Replacements in a nanobody against endoribonuclease YbeY

The target was endoribonuclease YbeY from Acuticoccus: MLDEDVTAGPASFQASVRTDDTRWSSMDPVAITDMVLTAIAASGSAPSYNASCDVLFSDDAALQDLNTRFREKNAPTNVLAFPSGEAVTIGEPCFLGGIAISFDRCDAESKERGISMTDHTTHLTVHGVLHLLGFDHMTDEEREEMERVEVSLLAGLGIADPYEGS

The starting nanobody, numbered sequentially along its chain, was: QVQLVESGGGLVQPGGSLRLSCVASGFSISDFVMNWFRQAPGKEREFVAGVNGILGFTYYADSVKGRFTVSRDDAKNTVYLQMNSLKPEDTGVYYCKRGAIQGIPPLWGQGTQVTVSS

Folding the sequences together gives this model.
């Protein structure tokens, strides 16, 4: 069960969801992913083509391994995104790449900020998926645009602005 | 040299099995999404199955779910496609594809012929 992929999201924007740490069982990662992709598909940030991605709900051990292999940083992190860069092919879903999310970082950060684990995880899922869609935060202008889109999506999901009062 | 070499195709009766291999050179399959596509005469190439080498996910077209299995051997830098319960509509040239990533363009193999016929 923990190693089986489950599909989430609307027909136009689907993810394969995997959970490889049993601590995620206290939440519903598939439902979180479905909610995020549905919100993005309904927004002005929706891709104009059918799209797919992978979402891995995991832990610090996995994220540290990925961070070491692909970012040359021997440390865990809360979310990593791996955009595919695939060109759009008419008539087929475009694979956008995948994201991985750490339970340990989500848990620690939600407690530190005094916000629910579910809300924080939802925010990080939005953040990771936006990276797959080509958003970035390398400049102040890029960061402000990405944060504006995140806040708008999260508000539609009933989640408070995560950047307010930072 | 960067390349993909498919093998294992052939002629098989309906209900039979084949195992295709795709040997990659010049890059690690664990850094890419690796896909199988197929093309029947007069038709466009269609996705069959794939594996995300980074995150470990596998994917299947609806037409092959439950019959085909994609797998990999990172030590041999090889992707496999196990095809069971083969049908005449599975006939075609099967191509291995390295998906694009991080500004690296996709790469296609030359293909291996699979023919399912009585």
């Amino acid at each position: 069960m923990l190693d089986e992929d489950v599909t989430a999201g609307p027909a136009s924007f689907q993810a394969s969801v995997r959970t490889d740490d049993t601590r995620w069982s206290s939440m519903d990662p598939v439902a979180i992913t479905d909610m995020v992709l549905t919100a993005i598909a309904a927004s002005g940030s929706a891709p104009s083509y059918n799209a797919s991605c992978d979402v891995l709900f995991s832990d610090d051990a996995a994220l540290q391994d990925l961070n070491t292999r692909f970012r040359e940083k021997n440390a865990p992190t809360n979310v990593l995104a791996f955009p595919s860069g695939e060109a759009v092919t008419i008539g087929e879903p475009c694979f956008l790449g995948g994201i991985a999310i750490s339970f340990d970082r989500c848990d620690a950060e939600s407690k530190e900020r005094g916000i629910s684990m579910t809300d924080h995880t939802t925010h990080l899922t939005v953040h990771g998926v936006l990276h797959l869609l080509g958003f970035d935060h390398m400049t102040d202008e890029e960061r402000e645009e990405m944060e504006r889109v995140e806040v708008s999506l999260l508000a539609g999901l009933g989640i408070a602005d995560p950047y307010e009062g930072s | 040299q960067v390349q993909l070499v498919e093998s294992g195709g052939g002629l098989v009766q309906p209900g039979g099995s084949l195992r295709l291999s795709c040997v990659a050179s010049g890059f690690s399959i664990s850094d890419f999404v690796m896909n199988w596509f197929r093309q029947a005469p007069g038709k466009e190439r269609e996705f069959v199955a794939g594996v995300n080498g980074i995150l470990g996910f596998t994917y299947y077209a609806d037409s092959v779910k439950g019959r085909f299995t994609v797998s990999r051997d990172d030590a041999k830098n090889t992707v496999y496609l196990q095809m069971n319960s083969l049908k005449p509509e599975d006939t075609g040239v099967y191509y291995c594809k390295r998906g694009a990533i991080q500004g690296i363009p996709p790469l296609w193999g030359q293909g291996t012929q699979v023919t399912v016929s009585s």

All structures and binding changes came from a model's predictions of each variant's interface, not from measurement.

The first design, p.Leu55Val in the binder's CDR2, was expected to reduce affinity greatly. Leu55 had rested against target Leu66, Phe82 and Gly98, and with valine the model could not place the binder reliably. Valine is also hydrophobic, but it is shorter and branches closer to the backbone, so it probably fitted this patch poorly.

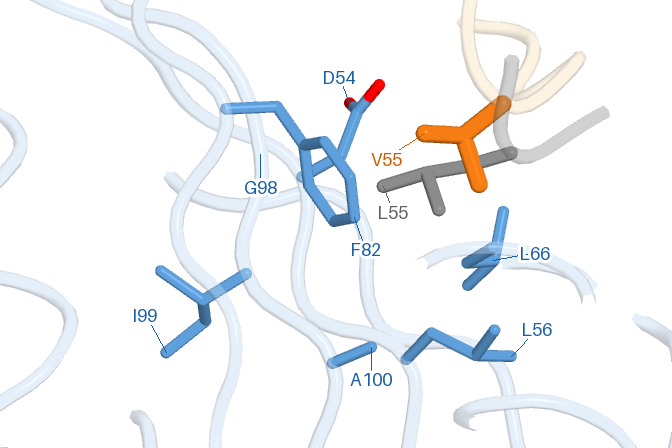
The site of p.Leu55Val, with the old side chain gray, the new one orange, and target residues, including Leu66, Phe82 and Gly98, blue. The close-ups each come from a single predicted structure, whose polar contacts are dashed; a bond that most other predictions lack is treated as absent in the text.

The replacement p.Leu55Ala was predicted to be very harmful. No dependable binding arrangement emerged, presumably because a lone methyl group could not cover the nonpolar surface that leucine had reached. The starting nanobody remained the parent, the best design so far and the basis for the next.

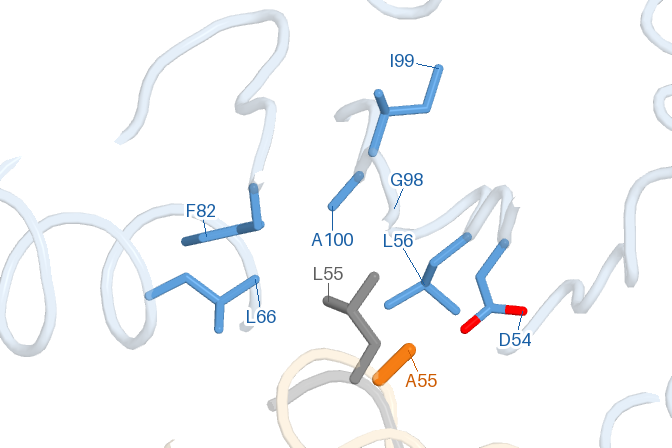
The p.Leu55Ala variant overlaid on the parent's pose, near target Leu66, Phe82 and Gly98.

In CDR1, p.Asp31Tyr was expected to enhance affinity, and this design became the parent. Aspartate had only grazed target Arg69 and Phe70, whereas tyrosine lay against Phe70, plausibly a better partner for that aromatic ring. CDR2 adjusted too: Asn52 met target Phe95, Leu55 reached target Ile99, and Tyr59 hydrogen-bonded to target Ser16. In exchange, binder Asn52 and Gly56 lost hydrogen bonds to target Asp54 and Arg18, respectively, and binder Phe57 left target Val17.

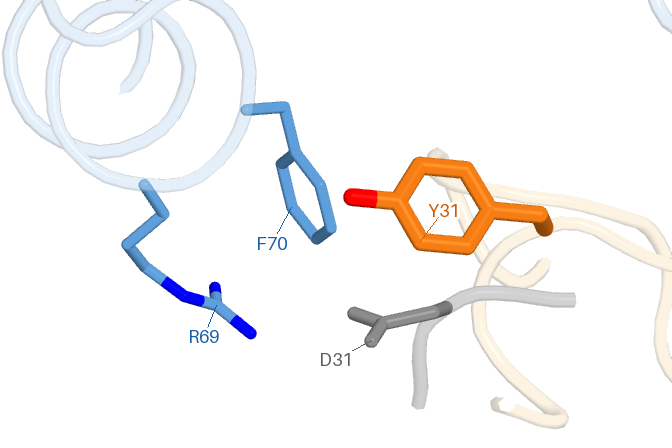
The p.Asp31Tyr replacement beside target Arg69 and Phe70.

With p.Leu55Phe + p.Tyr59Trp, the nanobody was far less likely to bind, by the model. In the parent, Leu55 sat among target Leu56, Leu66, Phe82, Gly98 and Ile99, while binder Tyr59 hydrogen-bonded to target Ser16 and Asp54. The variant had no convincing placement. Crowding at position 55 or loss of the tyrosine hydroxyl could have been responsible, but the two were not separated.

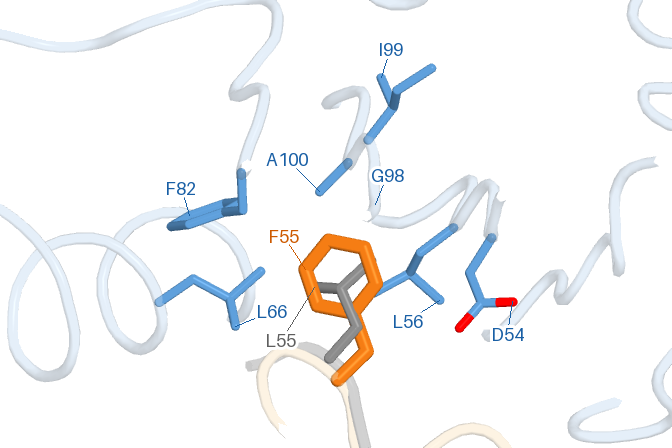
The p.Leu55Phe replacement among target Leu56, Leu66, Phe82 and Ile99.

Next, p.Thr58Ile was expected to hurt badly. The backbone of binder Thr58 had hydrogen-bonded to target Arg18, while isoleucine merely brushed target Asp5. Binder Tyr59 also lost its hold on target Ser16, although hydrogen bonds to target Asp54 and Ser84 formed elsewhere. Isoleucine has the same backbone as threonine, so its effect may have been indirect, through the seating of CDR2.

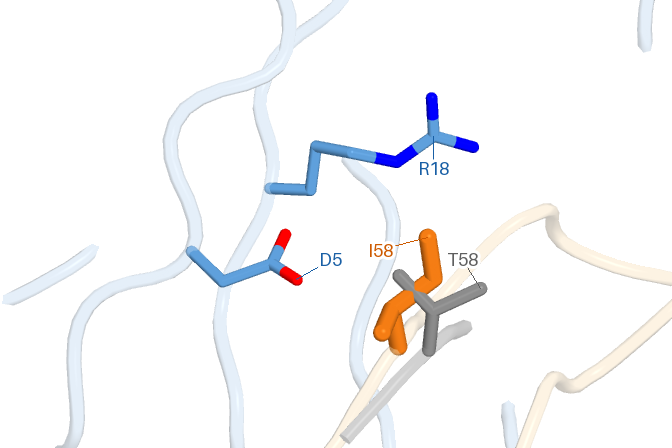
The p.Thr58Ile replacement with target Asp5 and Arg18.

The pair p.Phe57His + p.Gln102Gly was predicted to be highly harmful. Binder Phe57 had lain across Ser16, Arg18, Asp54, Val55 and Leu56 on the target's strands, whereas binder Gln102 only skimmed target Gly85 and Ala87. The model found no trustworthy complex. Putting a smaller, more polar ring into that broad contact seemed the likelier cause, though glycine could also have loosened CDR3.

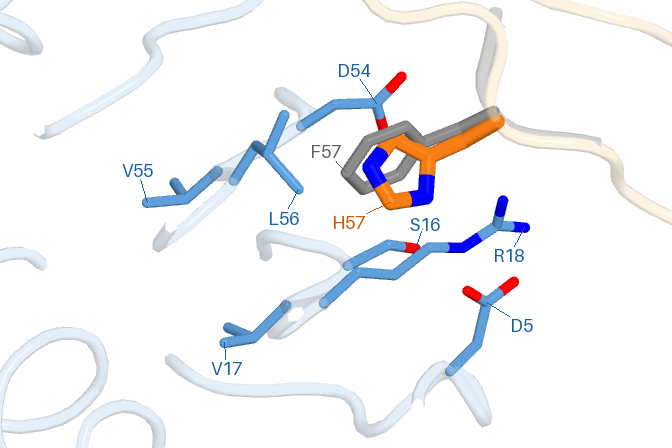
The p.Phe57His replacement superimposed on the parent's pose, with target Ser16, Arg18 and Asp54.

Alone, p.Phe57Ile was expected to reduce affinity sharply. The binder's position again became uncertain, so hydrophobicity was apparently not enough here. A branched aliphatic side chain probably could not cover the target's strands as the flat phenyl ring had.

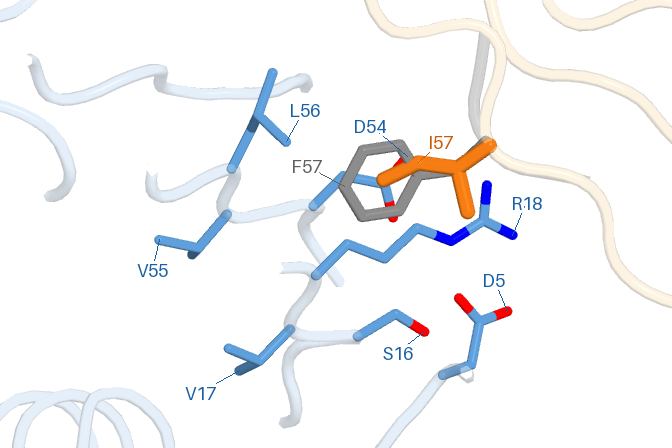
The p.Phe57Ile variant laid over the parent's pose, by target Arg18, Asp54 and Leu56.

Combining p.Thr58Ile + p.Ile101Tyr made binding much less likely, by the model. Position 58 lost its backbone bond to target Arg18 and kept no stable contact. Binder Ile101 had leaned on target Gly85, but tyrosine hydrogen-bonded to the backbone of target Phe70, and the whole binder shifted. Its Lys97 gained a salt bridge to target Glu86, while its Tyr59 parted from target Ser16. Since p.Thr58Ile had already fared badly alone, the tyrosine's own effect remained unclear.

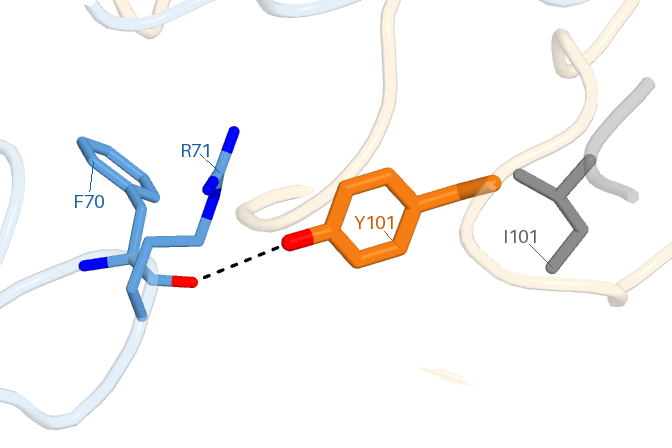
The p.Ile101Tyr replacement near target Phe70 and Arg71, with the parent overlaid on the variant's pose.

The design p.Phe57Gly + p.Tyr59Arg was expected to hurt severely. Glycine offered only a backbone hydrogen bond to target Asp54 in place of the ring's broad packing. Arginine found no lasting partner, even though the tyrosine it replaced had bonded to that acidic residue. Binder Asn52 and Leu55 gained hydrogen bonds, but these apparently could not make up for the two missing aromatic side chains.

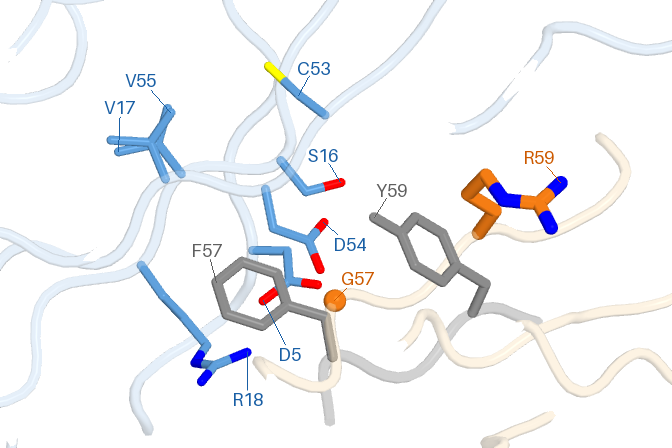
The p.Phe57Gly + p.Tyr59Arg replacements with target Ser16, Arg18 and Asp54.

For p.Leu55Val + p.Ala100His, the prediction was a large loss of affinity. The parent's Leu55 had occupied the hydrophobic patch, and its Ala100 had shared a backbone hydrogen bond with target Ala87. The variant could not be positioned with confidence. Valine alone had done the same to the starting nanobody, so little could be concluded about histidine.

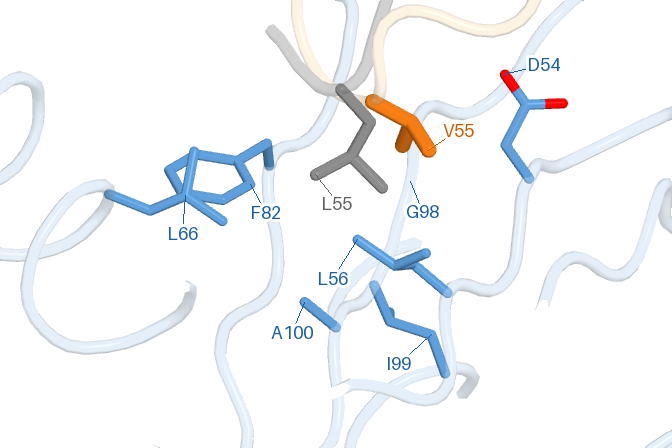
The p.Leu55Val replacement mapped onto the parent's pose, among target Leu56, Leu66 and Phe82.

The replacement p.Phe57Tyr was predicted to be strongly harmful. It added only a hydroxyl to the ring lying on the target's strands, yet no reliable complex resulted. The ring's tip may have had no room for that group, or no partner to offset the cost of burying it.

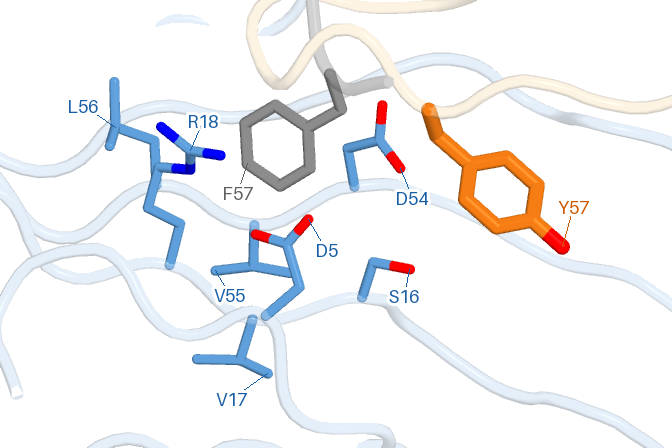
The p.Phe57Tyr replacement beside target Ser16, Val17, Arg18 and Val55.

A nanobody carrying p.Leu55Arg + p.Ile101Thr was much less likely to bind, by the model. It had no well-defined position on the target. Placing a charge against target Leu66 and Phe82 was probably costly, although threonine may also have weakened the contact that binder Ile101 had made with target Gly85.

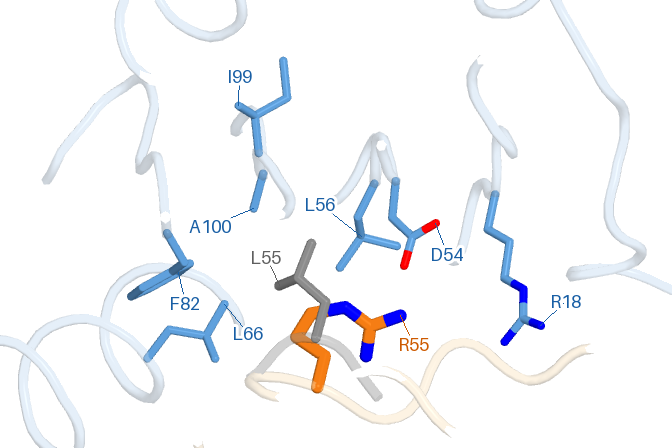
The p.Leu55Arg replacement overlaid on the parent's pose, with target Arg18, Asp54, Leu66 and Phe82.

In CDR3, p.Gly99Asn + p.Ala100Gly was expected to help, and both replacements joined Tyr31 in the new parent. Gly99 had made no consistent contact, but asparagine lay against target Glu86 and hydrogen-bonded to it, as suits an amide beside an acidic residue. Position 100 gave up its backbone bond to target Ala87 and only grazed Glu86, which binder Ile101 now also packed against. Glycine's flexibility may have let the loop settle, but neither replacement was tested alone.

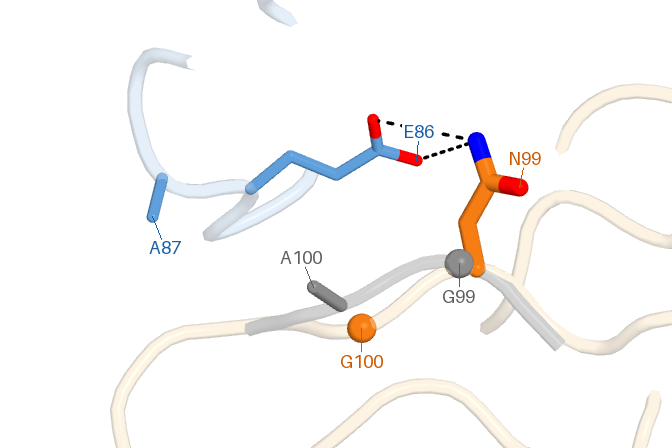
The p.Gly99Asn + p.Ala100Gly replacements next to target Glu86 and Ala87.

On this parent, p.Gly100Tyr was expected to reduce affinity greatly. Glycine had hardly contacted target Glu86, yet tyrosine left the model without a credible complex. A light contact need not mean spare room: the ring may have crowded the target's loop or changed the shape of CDR3.

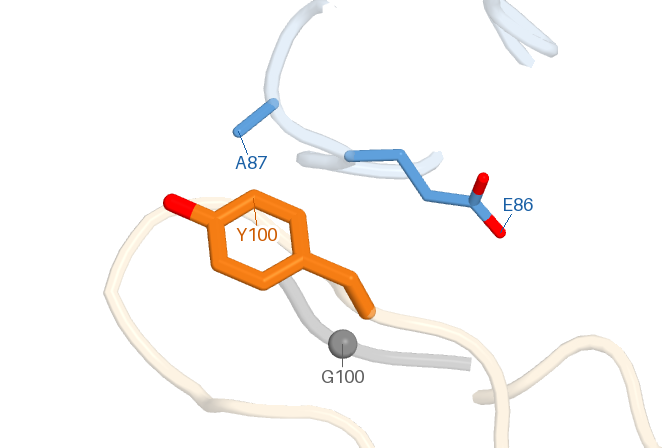
The p.Gly100Tyr variant superimposed on the parent's pose, near target Glu86 and Ala87.

The CDR1 pair p.Tyr31Asn + p.Val33Tyr was predicted to be harmful, though not drastically. Asn31 still met target Phe70 and added a hydrogen bond to target Arg69. Tyr33 kept valine's contact with target Phe95, reached target Ser84 and Gly97, and bonded to the backbones of target Phe82 and Gly98. Further hydrogen bonds appeared elsewhere, but binder Ser30, Asn52 and Leu55 lost packing against target Phe70, Phe95 and Leu56, respectively. That packing may have mattered more, though the contacts did not clearly explain the result.

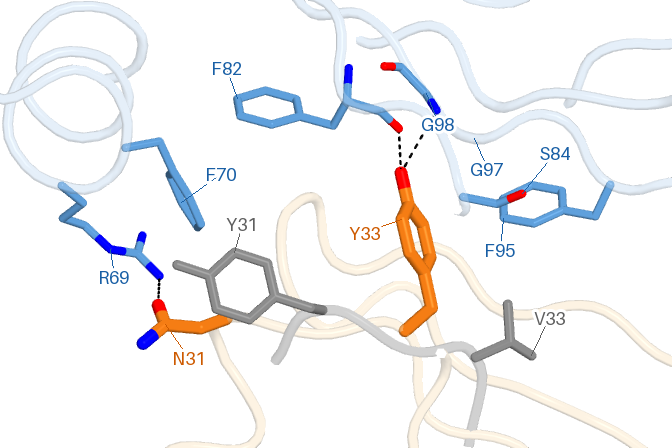
The p.Tyr31Asn + p.Val33Tyr replacements with target Arg69, Phe70, Phe82 and Phe95.

The best design overall carried p.Asp31Tyr + p.Gly99Asn + p.Ala100Gly. By the model, it was far more likely to bind than the starting nanobody, with moderate confidence in its interface. Its sequence was: QVQLVESGGGLVQPGGSLRLSCVASGFSISYFVMNWFRQAPGKEREFVAGVNGILGFTYYADSVKGRFTVSRDDAKNTVYLQMNSLKPEDTGVYYCKRNGIQGIPPLWGQGTQVTVSS

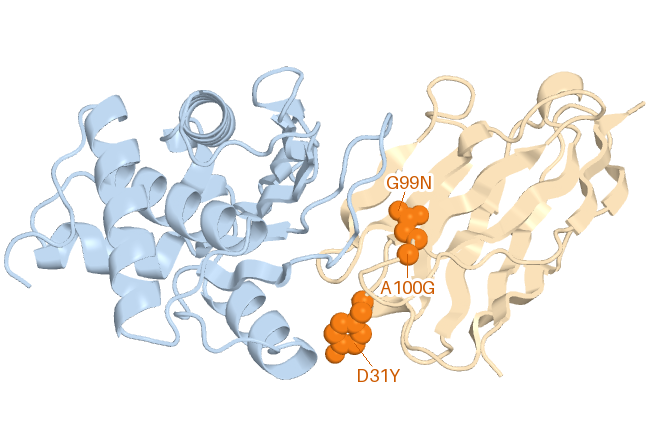
The whole final complex, with the target pale blue, the binder pale orange, and side chains that differ from the start as orange spheres.

Against this target, the predictions favored a closely fitted hydrophobic center in CDR2. Binder Leu55 occupied the patch around target Leu66 and Phe82, with binder Ile54 alongside, and the plain phenyl ring of binder Phe57 covered the target's strands. They also favored keeping binder Thr58 and, less certainly because it was never changed alone, Tyr59 with its hydrogen bonds to target Ser16 and Asp54. Around that center, the preferred binder had an aromatic residue at 31 against target Phe70, a compact valine at 33 against target Phe95, and an amide at 99, paired with glycine at 100, facing target Glu86.

The predictions argued against shortening Leu55, making position 57 aliphatic or more polar, and placing isoleucine at 58 or a bulky ring at 100. Aromatic or charged residues at 55 also fared badly, though only in paired replacements. Throughout, extra hydrogen bonds were no guarantee of better predicted binding, especially when existing packing was lost.